The target is superoxide dismutase [Mn/Fe] from Staphylococcus carnosus.

Target sequence: MAFELPNLPYEFDALEPYIDKETMEIHHDKHHNTYVTKLNAAIEGTDLENKSIEEIVANLDSVPSDIQTAVRNNGGGHLNHSLFWQLLTPNSEEKGTVIDKIKEEWGSLDKFKDEFAKKAAGQFGSGWAWLVVDKDGKLEIVSTPNQDNPITEGKTPILGLDVWEHAYYLKYQNKRPDYIDAFWNVVNWNKVDELYEAATK

Starting nanobody, numbered sequentially along the chain: QLQLVESGGGLVQAGGSMRLSCAASRNVETFIVGWHRQAPGKQRELVAKILLSRTDYADSVKGRFTISRDNTKNTVYLQMNSLKVEDTAVYYCAAYDLLEQGRYWGQGTQVTVSS

Computed backbone of the complex, before any changes:
Amino acid sequence: MAFELPNLPYEFDALEPYIDKETMEIHHDKHHNTYVTKLNAAIEGTDLENKSIEEIVANLDSVPSDIQTAVRNNGGGHLNHSLFWQLLTPNSEEKGTVIDKIKEEWGSLDKFKDEFAKKAAGQFGSGWAWLVVDKDGKLEIVSTPNQDNPITEGKTPILGLDVWEHAYYLKYQNKRPDYIDAFWNVVNWNKVDELYEAATK
Amino acid sequence: QLQLVESGGGLVQAGGSMRLSCAASRNVETFIVGWHRQAPGKQRELVAKILLSRTDYADSVKGRFTISRDNTKNTVYLQMNSLKVEDTAVYYCAAYDLLEQGRYWGQGTQVTVSS
């Protein structure tokens, strides 16, 4: 098998009360696993079996046309969720060089959170909200539909929030803003900072 | 696709009990499955829902209704106790596929609670 489901770096209930145990169980073990299974099926017998998921999603135009939609959706799903688990932590601490850069760009961490929340709440339908490093090394807030990832447009995601209903609906129902408010309690800022440093070197 | 078939409705005296069944045409383990009801002249409202071990209930039925599932039979149940005339409605089974974002409804079963 070319791709595998990565382990969660914490227990299923570690993000309570902000993300409920049952959501984490289904989201990781069933939904992410389905993306992996469908991705592997789509790329079987192709040269894509030997490429990283980042390389595949960054170069979707190079994917054979008859599997491109399957690879976009399921490869994007695998990439996005593989990153997402690492961007969450039961031990959130708001510190690091990236925090200083966020304050410099938006004026305060609270103003950044407000702008990010607007983007996440405003993503119509399924998708993701992102903090990215653009091609010029600048921080930017973007959103993408479905399982699209900013790397396809040459932007490096360093923070992401899944706003598909599968990420929050069991606990929060139609109250996406409440889920977004809860997210700030579980962000792994150490990982965000690590990704920021890698993207700007 | 997914089909949902409700059964178990009918006429019951106030204070009585009734169990509704929702048979799914395939596995719904990863779906949110729930019961909604629509009384005459009212909007459809959520009564109860279940995913894995998590259950949620409308305030009006807490302590009286219990939702449960049997994944080996692809069936979700609603046990309704201490029925009131106000519980009279058409009861609908609904399933939400969180991965594919598909929403599915049964055709409904009438529950009539007489005084």

All structures and binding outcomes here are computed predictions, not measurements.

## Candidate 1: Q101N

Is Q101N an upgrade on the starting design, the first incumbent? No, it is a predicted downgrade. In the binder's CDR3, Gln101 hydrogen-bonds to target Ser126 and rests against target Trp164. Asparagine keeps the amide but is one carbon shorter, and the variant has no reliable bound pose. The shorter reach may be insufficient in this setting.

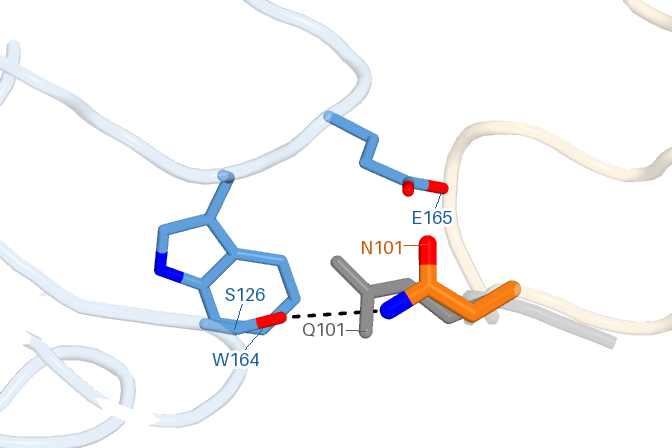
Q101N near target Ser126, Trp164 and Glu165, with the old side chain gray, the new one orange and target residues blue. The close-ups each come from a single predicted structure, whose polar contacts are dashed; the text counts only contacts that most of the models share.

## Candidate 2: K49T

Does K49T undermine what the incumbent does well? Yes, it undermines predicted binding. Binder Lys49, in CDR2, only grazes target Tyr169, Leu170 and Gln173, yet with threonine the nanobody cannot be placed confidently. Such light contacts do not explain the loss.

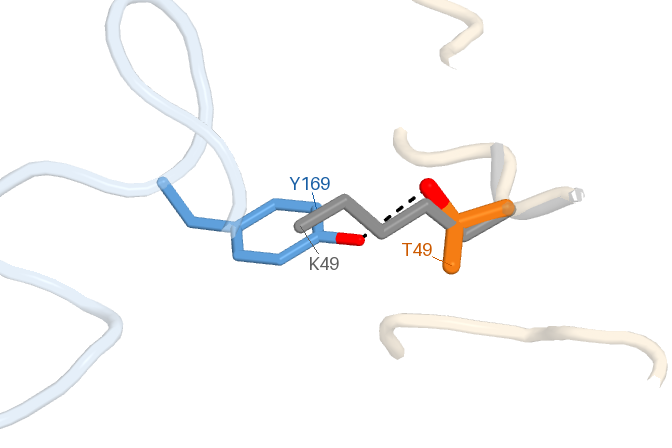
K49T beside target Tyr169, with the old binder laid onto the new pose.

## Candidate 3: Y96H

How does binding shift, if at all, with Y96H? It probably shifts downward in the prediction. Tyr96 in the binder's CDR3 hydrogen-bonds to target Glu165 and lies against both it and target Tyr169. Histidine gives no dependable pose, perhaps because its smaller ring cannot span the same partners.

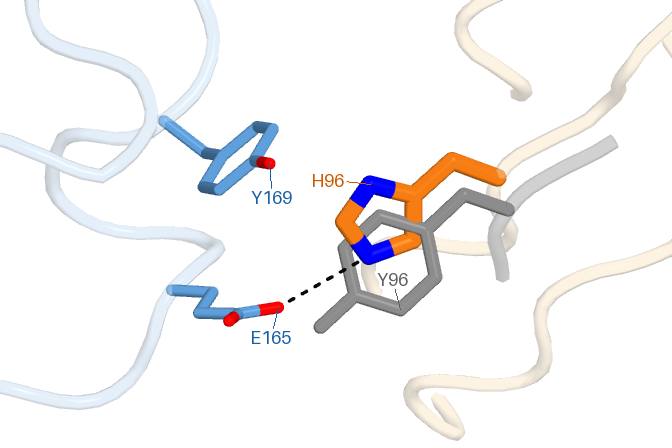
Y96H with target Glu165 and Tyr169.

## Candidate 4: T30W

Does T30W compromise recognition of the target? Yes, predicted recognition is compromised. Binder Thr30, in CDR1, sits against the target's helical residues Ile26 and Lys30. Tryptophan leaves the docking uncertain, which suggests too little room there for its double ring.

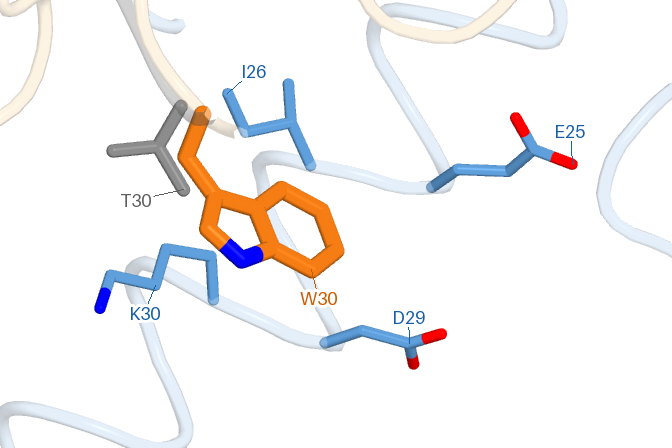
T30W with target Glu25, Ile26, Asp29 and Lys30.

## Candidate 5: Y96L

Is Y96L an upgrade? No, it is a computed downgrade, without a trustworthy pose. Leucine lacks binder Tyr96's hydroxyl for bonding to target Glu165 and its flat ring for meeting target Tyr169. Together with the histidine result, this suggests that tyrosine's length and polar tip suit the site.

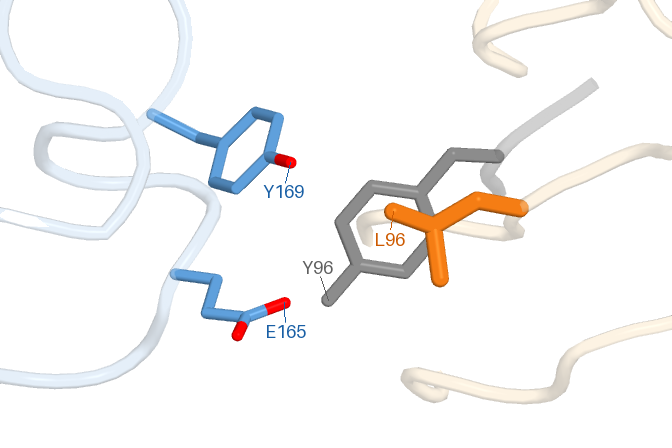
Y96L with target Glu165 and Tyr169.

## Candidate 6: L99T

Does L99T undermine the incumbent's strengths? No, it builds on them in the prediction and becomes the new incumbent. Leu99 in the binder's CDR3 simply leans on target His31 and Thr34. Thr99 keeps the Thr34 contact, hydrogen-bonds to His31, and meets target Tyr35 through packing and a backbone hydrogen bond. A small hydroxyl-bearing side chain seems to suit this partly polar helical surface.

Elsewhere, binder Glu29 gains a salt bridge to target Lys30, while target Tyr169 gains a hydrogen bond from binder Lys49 and contact with binder Leu51. Binder Ile32, Leu51 and Leu52 lose their packing against target Leu170, Ile26 and Glu25, respectively.

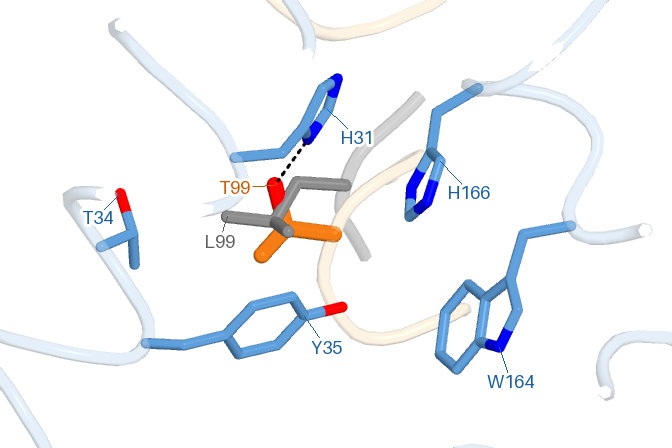
L99T among target His31, Thr34, Tyr35, Trp164 and His166.

## Candidate 7: R54N

Which way, if any, does R54N move binding? Predicted binding shifts sharply downward. Arg54 in the binder's CDR2 forms salt bridges with target Asp20 and Glu22, lies against target Leu170 and hydrogen-bonds to its backbone. Short, neutral asparagine cannot form those bridges, a plausible reason why no convincing pose emerges.

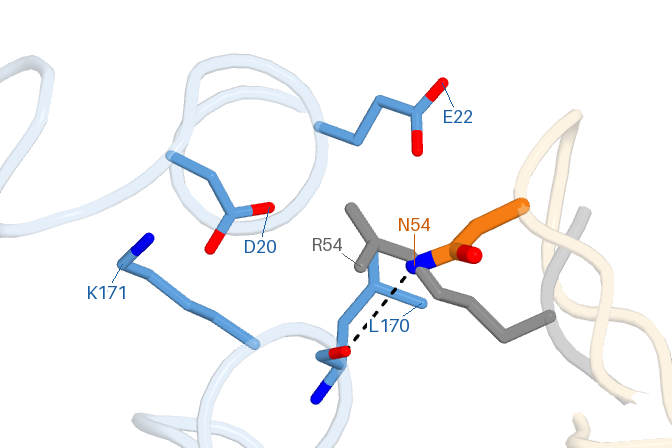
R54N with target Asp20, Glu22, Leu170 and Lys171.

## Candidate 8: K49S

Does K49S compromise recognition? Yes, modelled recognition suffers badly, and the binder's placement is unresolved. In this incumbent, binder Lys49 hydrogen-bonds to target Tyr169. Serine is probably too short to do so, although threonine also loses ground without that bond at stake, so lysine may contribute something more.

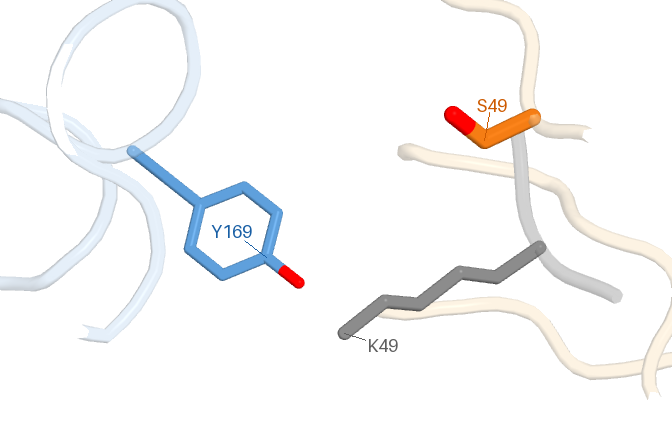
K49S beside target Tyr169.

## Candidate 9: L98H

Is L98H an upgrade? No, it is a large predicted downgrade. Binder Leu98, in CDR3, nestles against target Glu165 and His166 and makes a backbone hydrogen bond with the latter. Histidine yields no reliable complex. Its rigid, polar ring may fit poorly where leucine packs, disturbing the backbone bond too.

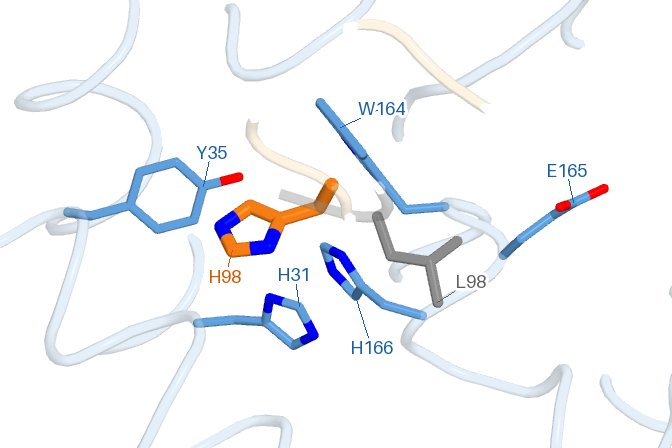
L98H among target His31, Tyr35, Trp164, Glu165 and His166.

## Candidate 10: T99Y

Does T99Y undermine what the incumbent does well? Yes, severely, according to the prediction. Binder Thr99 fits against target His31, Thr34 and Tyr35, whereas the tyrosine variant finds no settled pose. Both residues carry a hydroxyl, so threonine's advantage over leucine and tyrosine alike may depend on its small size.

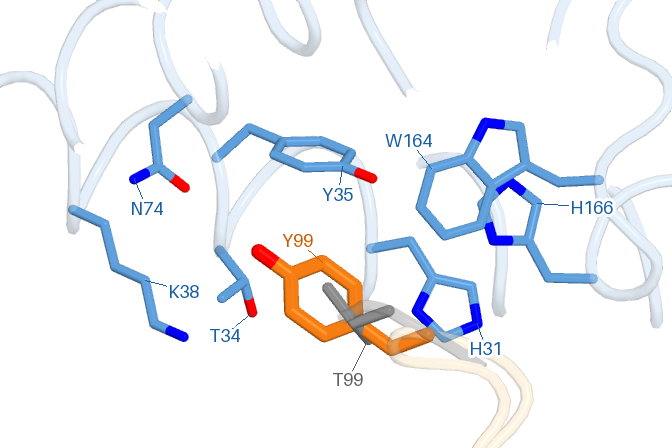
T99Y with nearby target residues, including His31, Thr34, Tyr35 and Lys38.

## Candidate 11: Q101Y

How does binding respond to Q101Y? It is predicted to fall steeply. Binder Gln101 now hydrogen-bonds to both Ser126 and Asn146 in the target's loops and touches target Trp164. With tyrosine the complex is uncertain. A bulky ring is probably a poor substitute for an amide that serves both polar partners.

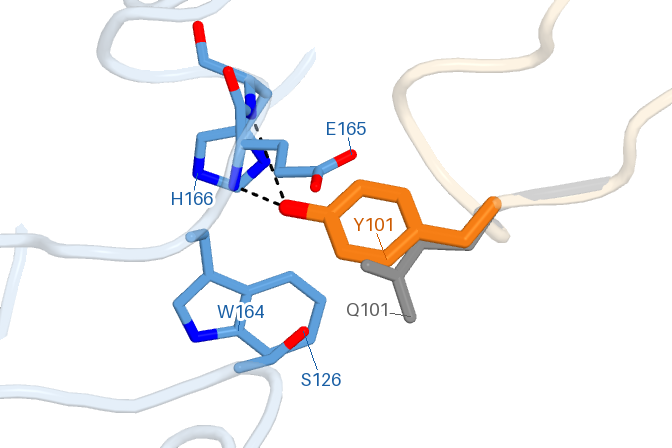
Q101Y near target Ser126, Trp164, Glu165 and His166, with the old binder laid onto the new pose.

## Candidate 12: R54F

Does R54F compromise recognition? Yes, computed recognition is much poorer, with no credible docking. Phenylalanine could in principle cover target Leu170, but it cannot reproduce binder Arg54's salt bridges to target Asp20 and Glu22. With both a polar and an aromatic replacement faring badly, arginine's charge and reach appear important.

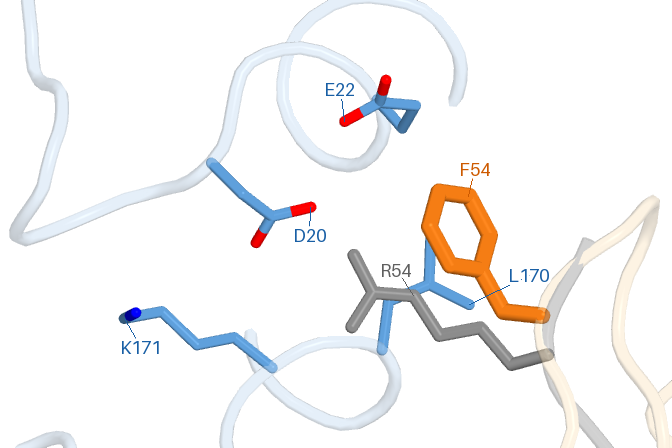
R54F with target Asp20, Glu22, Leu170 and Lys171.

## Candidate 13: Q101N

Is Q101N an upgrade now that the incumbent carries L99T? Yes, it is a large predicted upgrade, and L99T+Q101N becomes the incumbent. Binder Asn101 retains the hydrogen bonds to target Ser126 and Asn146 and the contact with target Trp164, while no longer packing against Ser126. Binder Asp56 replaces Lys49 as a hydrogen-bond partner of target Tyr169, and binder Arg54 loses its bond to the backbone of target Leu170.

The same mutation is unfavorable in the starting design, so its effect depends on binder position 99. Thr99 may seat CDR3 so that a shorter amide fits better, though the contacts alone do not explain so large a gain.

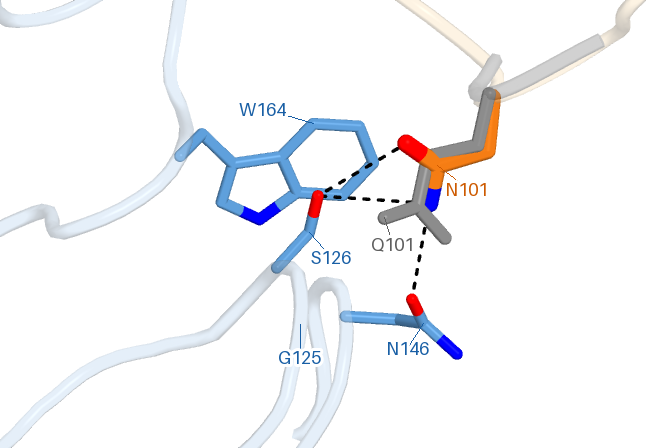
Q101N with target Gly125, Ser126, Asn146 and Trp164.

## Candidate 14: R54N

Does R54N undermine this incumbent? Yes, it undermines expected binding. Binder Arg54 now lies against target Gln173 and hydrogen-bonds to it, whereas Asn54 merely brushes target Tyr169, Leu170 and Gln173. Binder Leu52 loses its packing against target Glu22, and binder Ser53 its hydrogen bonds to that residue. A new bond from binder Tyr96 to target Ser126 does not compensate. Arginine may help hold the neighboring CDR2 residues in place.

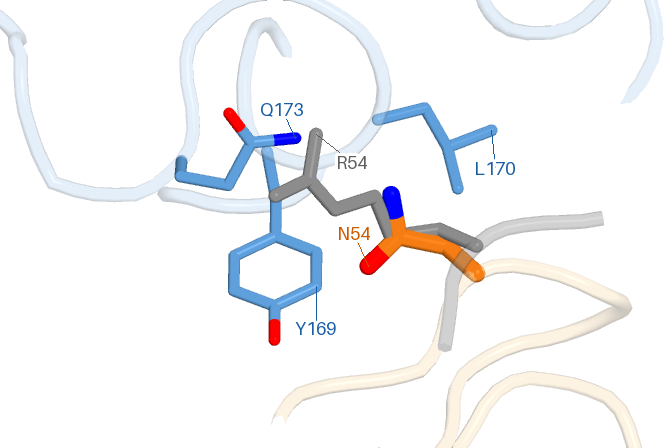
R54N with target Tyr169, Leu170 and Gln173.

## Candidate 15: K49W

How does binding shift, if at all, with K49W? Modelled binding drops sharply, and no dependable pose remains. Binder Lys49 rests against target Tyr169, where tryptophan may be too bulky. Since threonine and serine also fare poorly, the position seems to favor lysine's long, flexible, charged side chain.

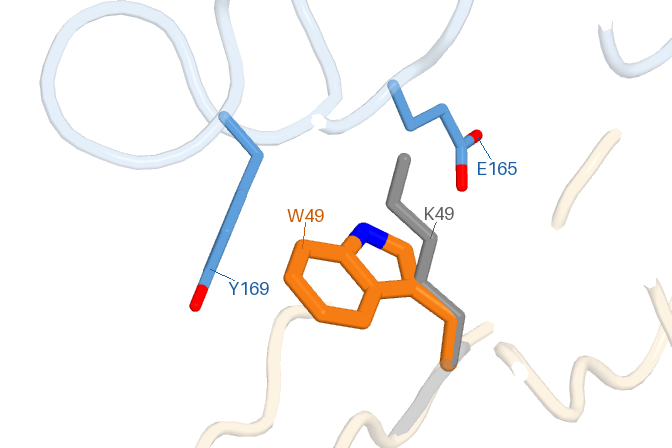
K49W near target Glu165 and Tyr169, with the old binder laid onto the new pose.

## Candidate 16: I32R

Does I32R compromise recognition? Yes, predicted recognition is heavily compromised. Ile32 in the binder's CDR1 offers a compact nonpolar surface to target Tyr169. The arginine variant cannot be docked with confidence, possibly because this spot accommodates neither the added length nor the charge.

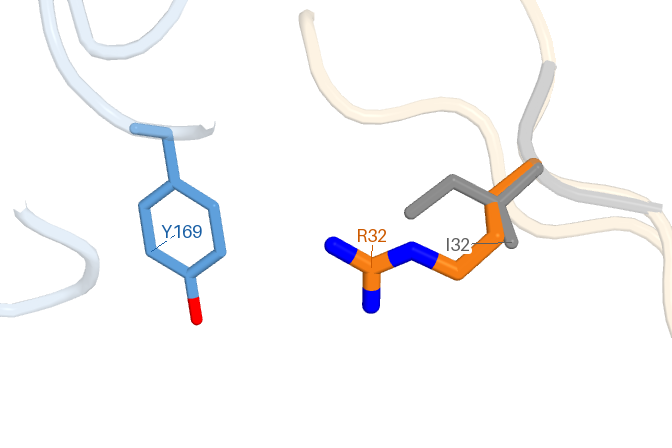
I32R beside target Tyr169, with the old binder laid onto the new pose.

## Candidate 17: E100F

Is E100F an upgrade? Yes, it is a predicted upgrade, and the mutation is kept. Glu100 in the binder's CDR3 touches target Lys38 and forms a salt bridge with it. Phe100 gives up the bridge but spreads across target Thr34, Tyr35, Lys38 and Asn74. The broader packing apparently outweighs the charge pair, whose value is often limited by competition from water.

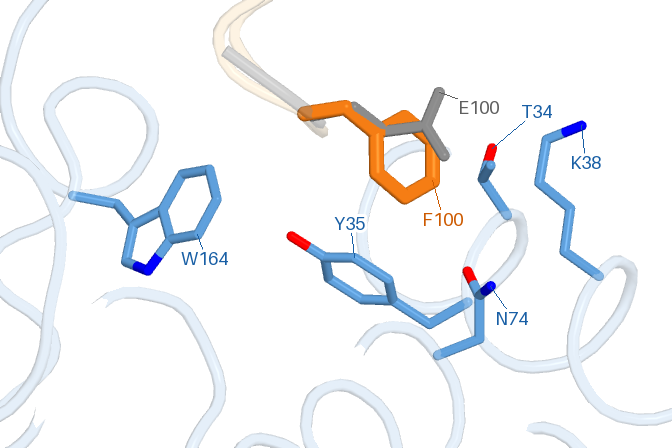
E100F among target Thr34, Tyr35, Lys38, Asn74 and Trp164.

## The resulting design

The best design overall is L99T+E100F+Q101N. It is predicted to bind far better than the starting nanobody, with moderate confidence in the modelled interface.

Final sequence: QLQLVESGGGLVQAGGSMRLSCAASRNVETFIVGWHRQAPGKQRELVAKILLSRTDYADSVKGRFTISRDNTKNTVYLQMNSLKVEDTAVYYCAAYDLTFNGRYWGQGTQVTVSS

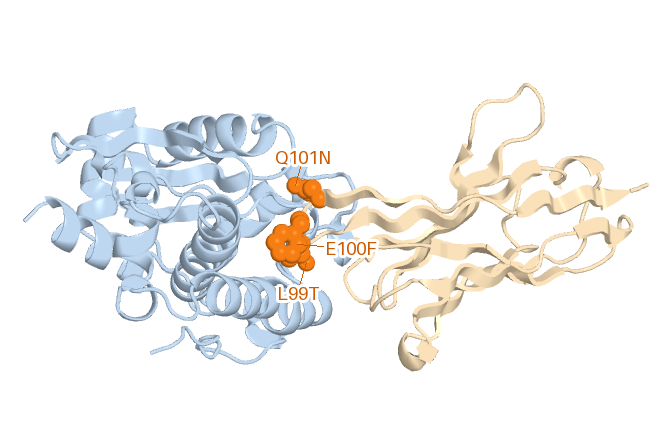
The whole final complex, with the target pale blue, the binder pale orange and the side chains changed by L99T+E100F+Q101N as orange spheres.

## What this target wants

The predictions favor a closely fitted stretch of the binder's CDR3. They prefer aliphatic Leu98 against target His166, and small, polar Thr99 against target His31 and Tyr35. Aromatic Phe100 covers the target's helical patch around Thr34 and Lys38. Asn101 offers a short amide to target Ser126 and Asn146, an advantage seen with Thr99 but not Leu99.

In the other binder loops, they favor compact Thr30 against target Ile26 and Lys30, nonpolar Ile32 against target Tyr169, and long, positive side chains at positions 49 and 54. Binder Tyr96 also looks worth keeping, though it is not among the final interface's main contacts. Binder Glu29, Leu51, Leu52 and Ser53 add a salt bridge, packing and hydrogen bonds, but no candidate tests them.

The predictions disfavor large rings at binder positions 30, 49, 99 and 101, histidine at 98, arginine at 32, and shortening or neutralizing Lys49 or Arg54.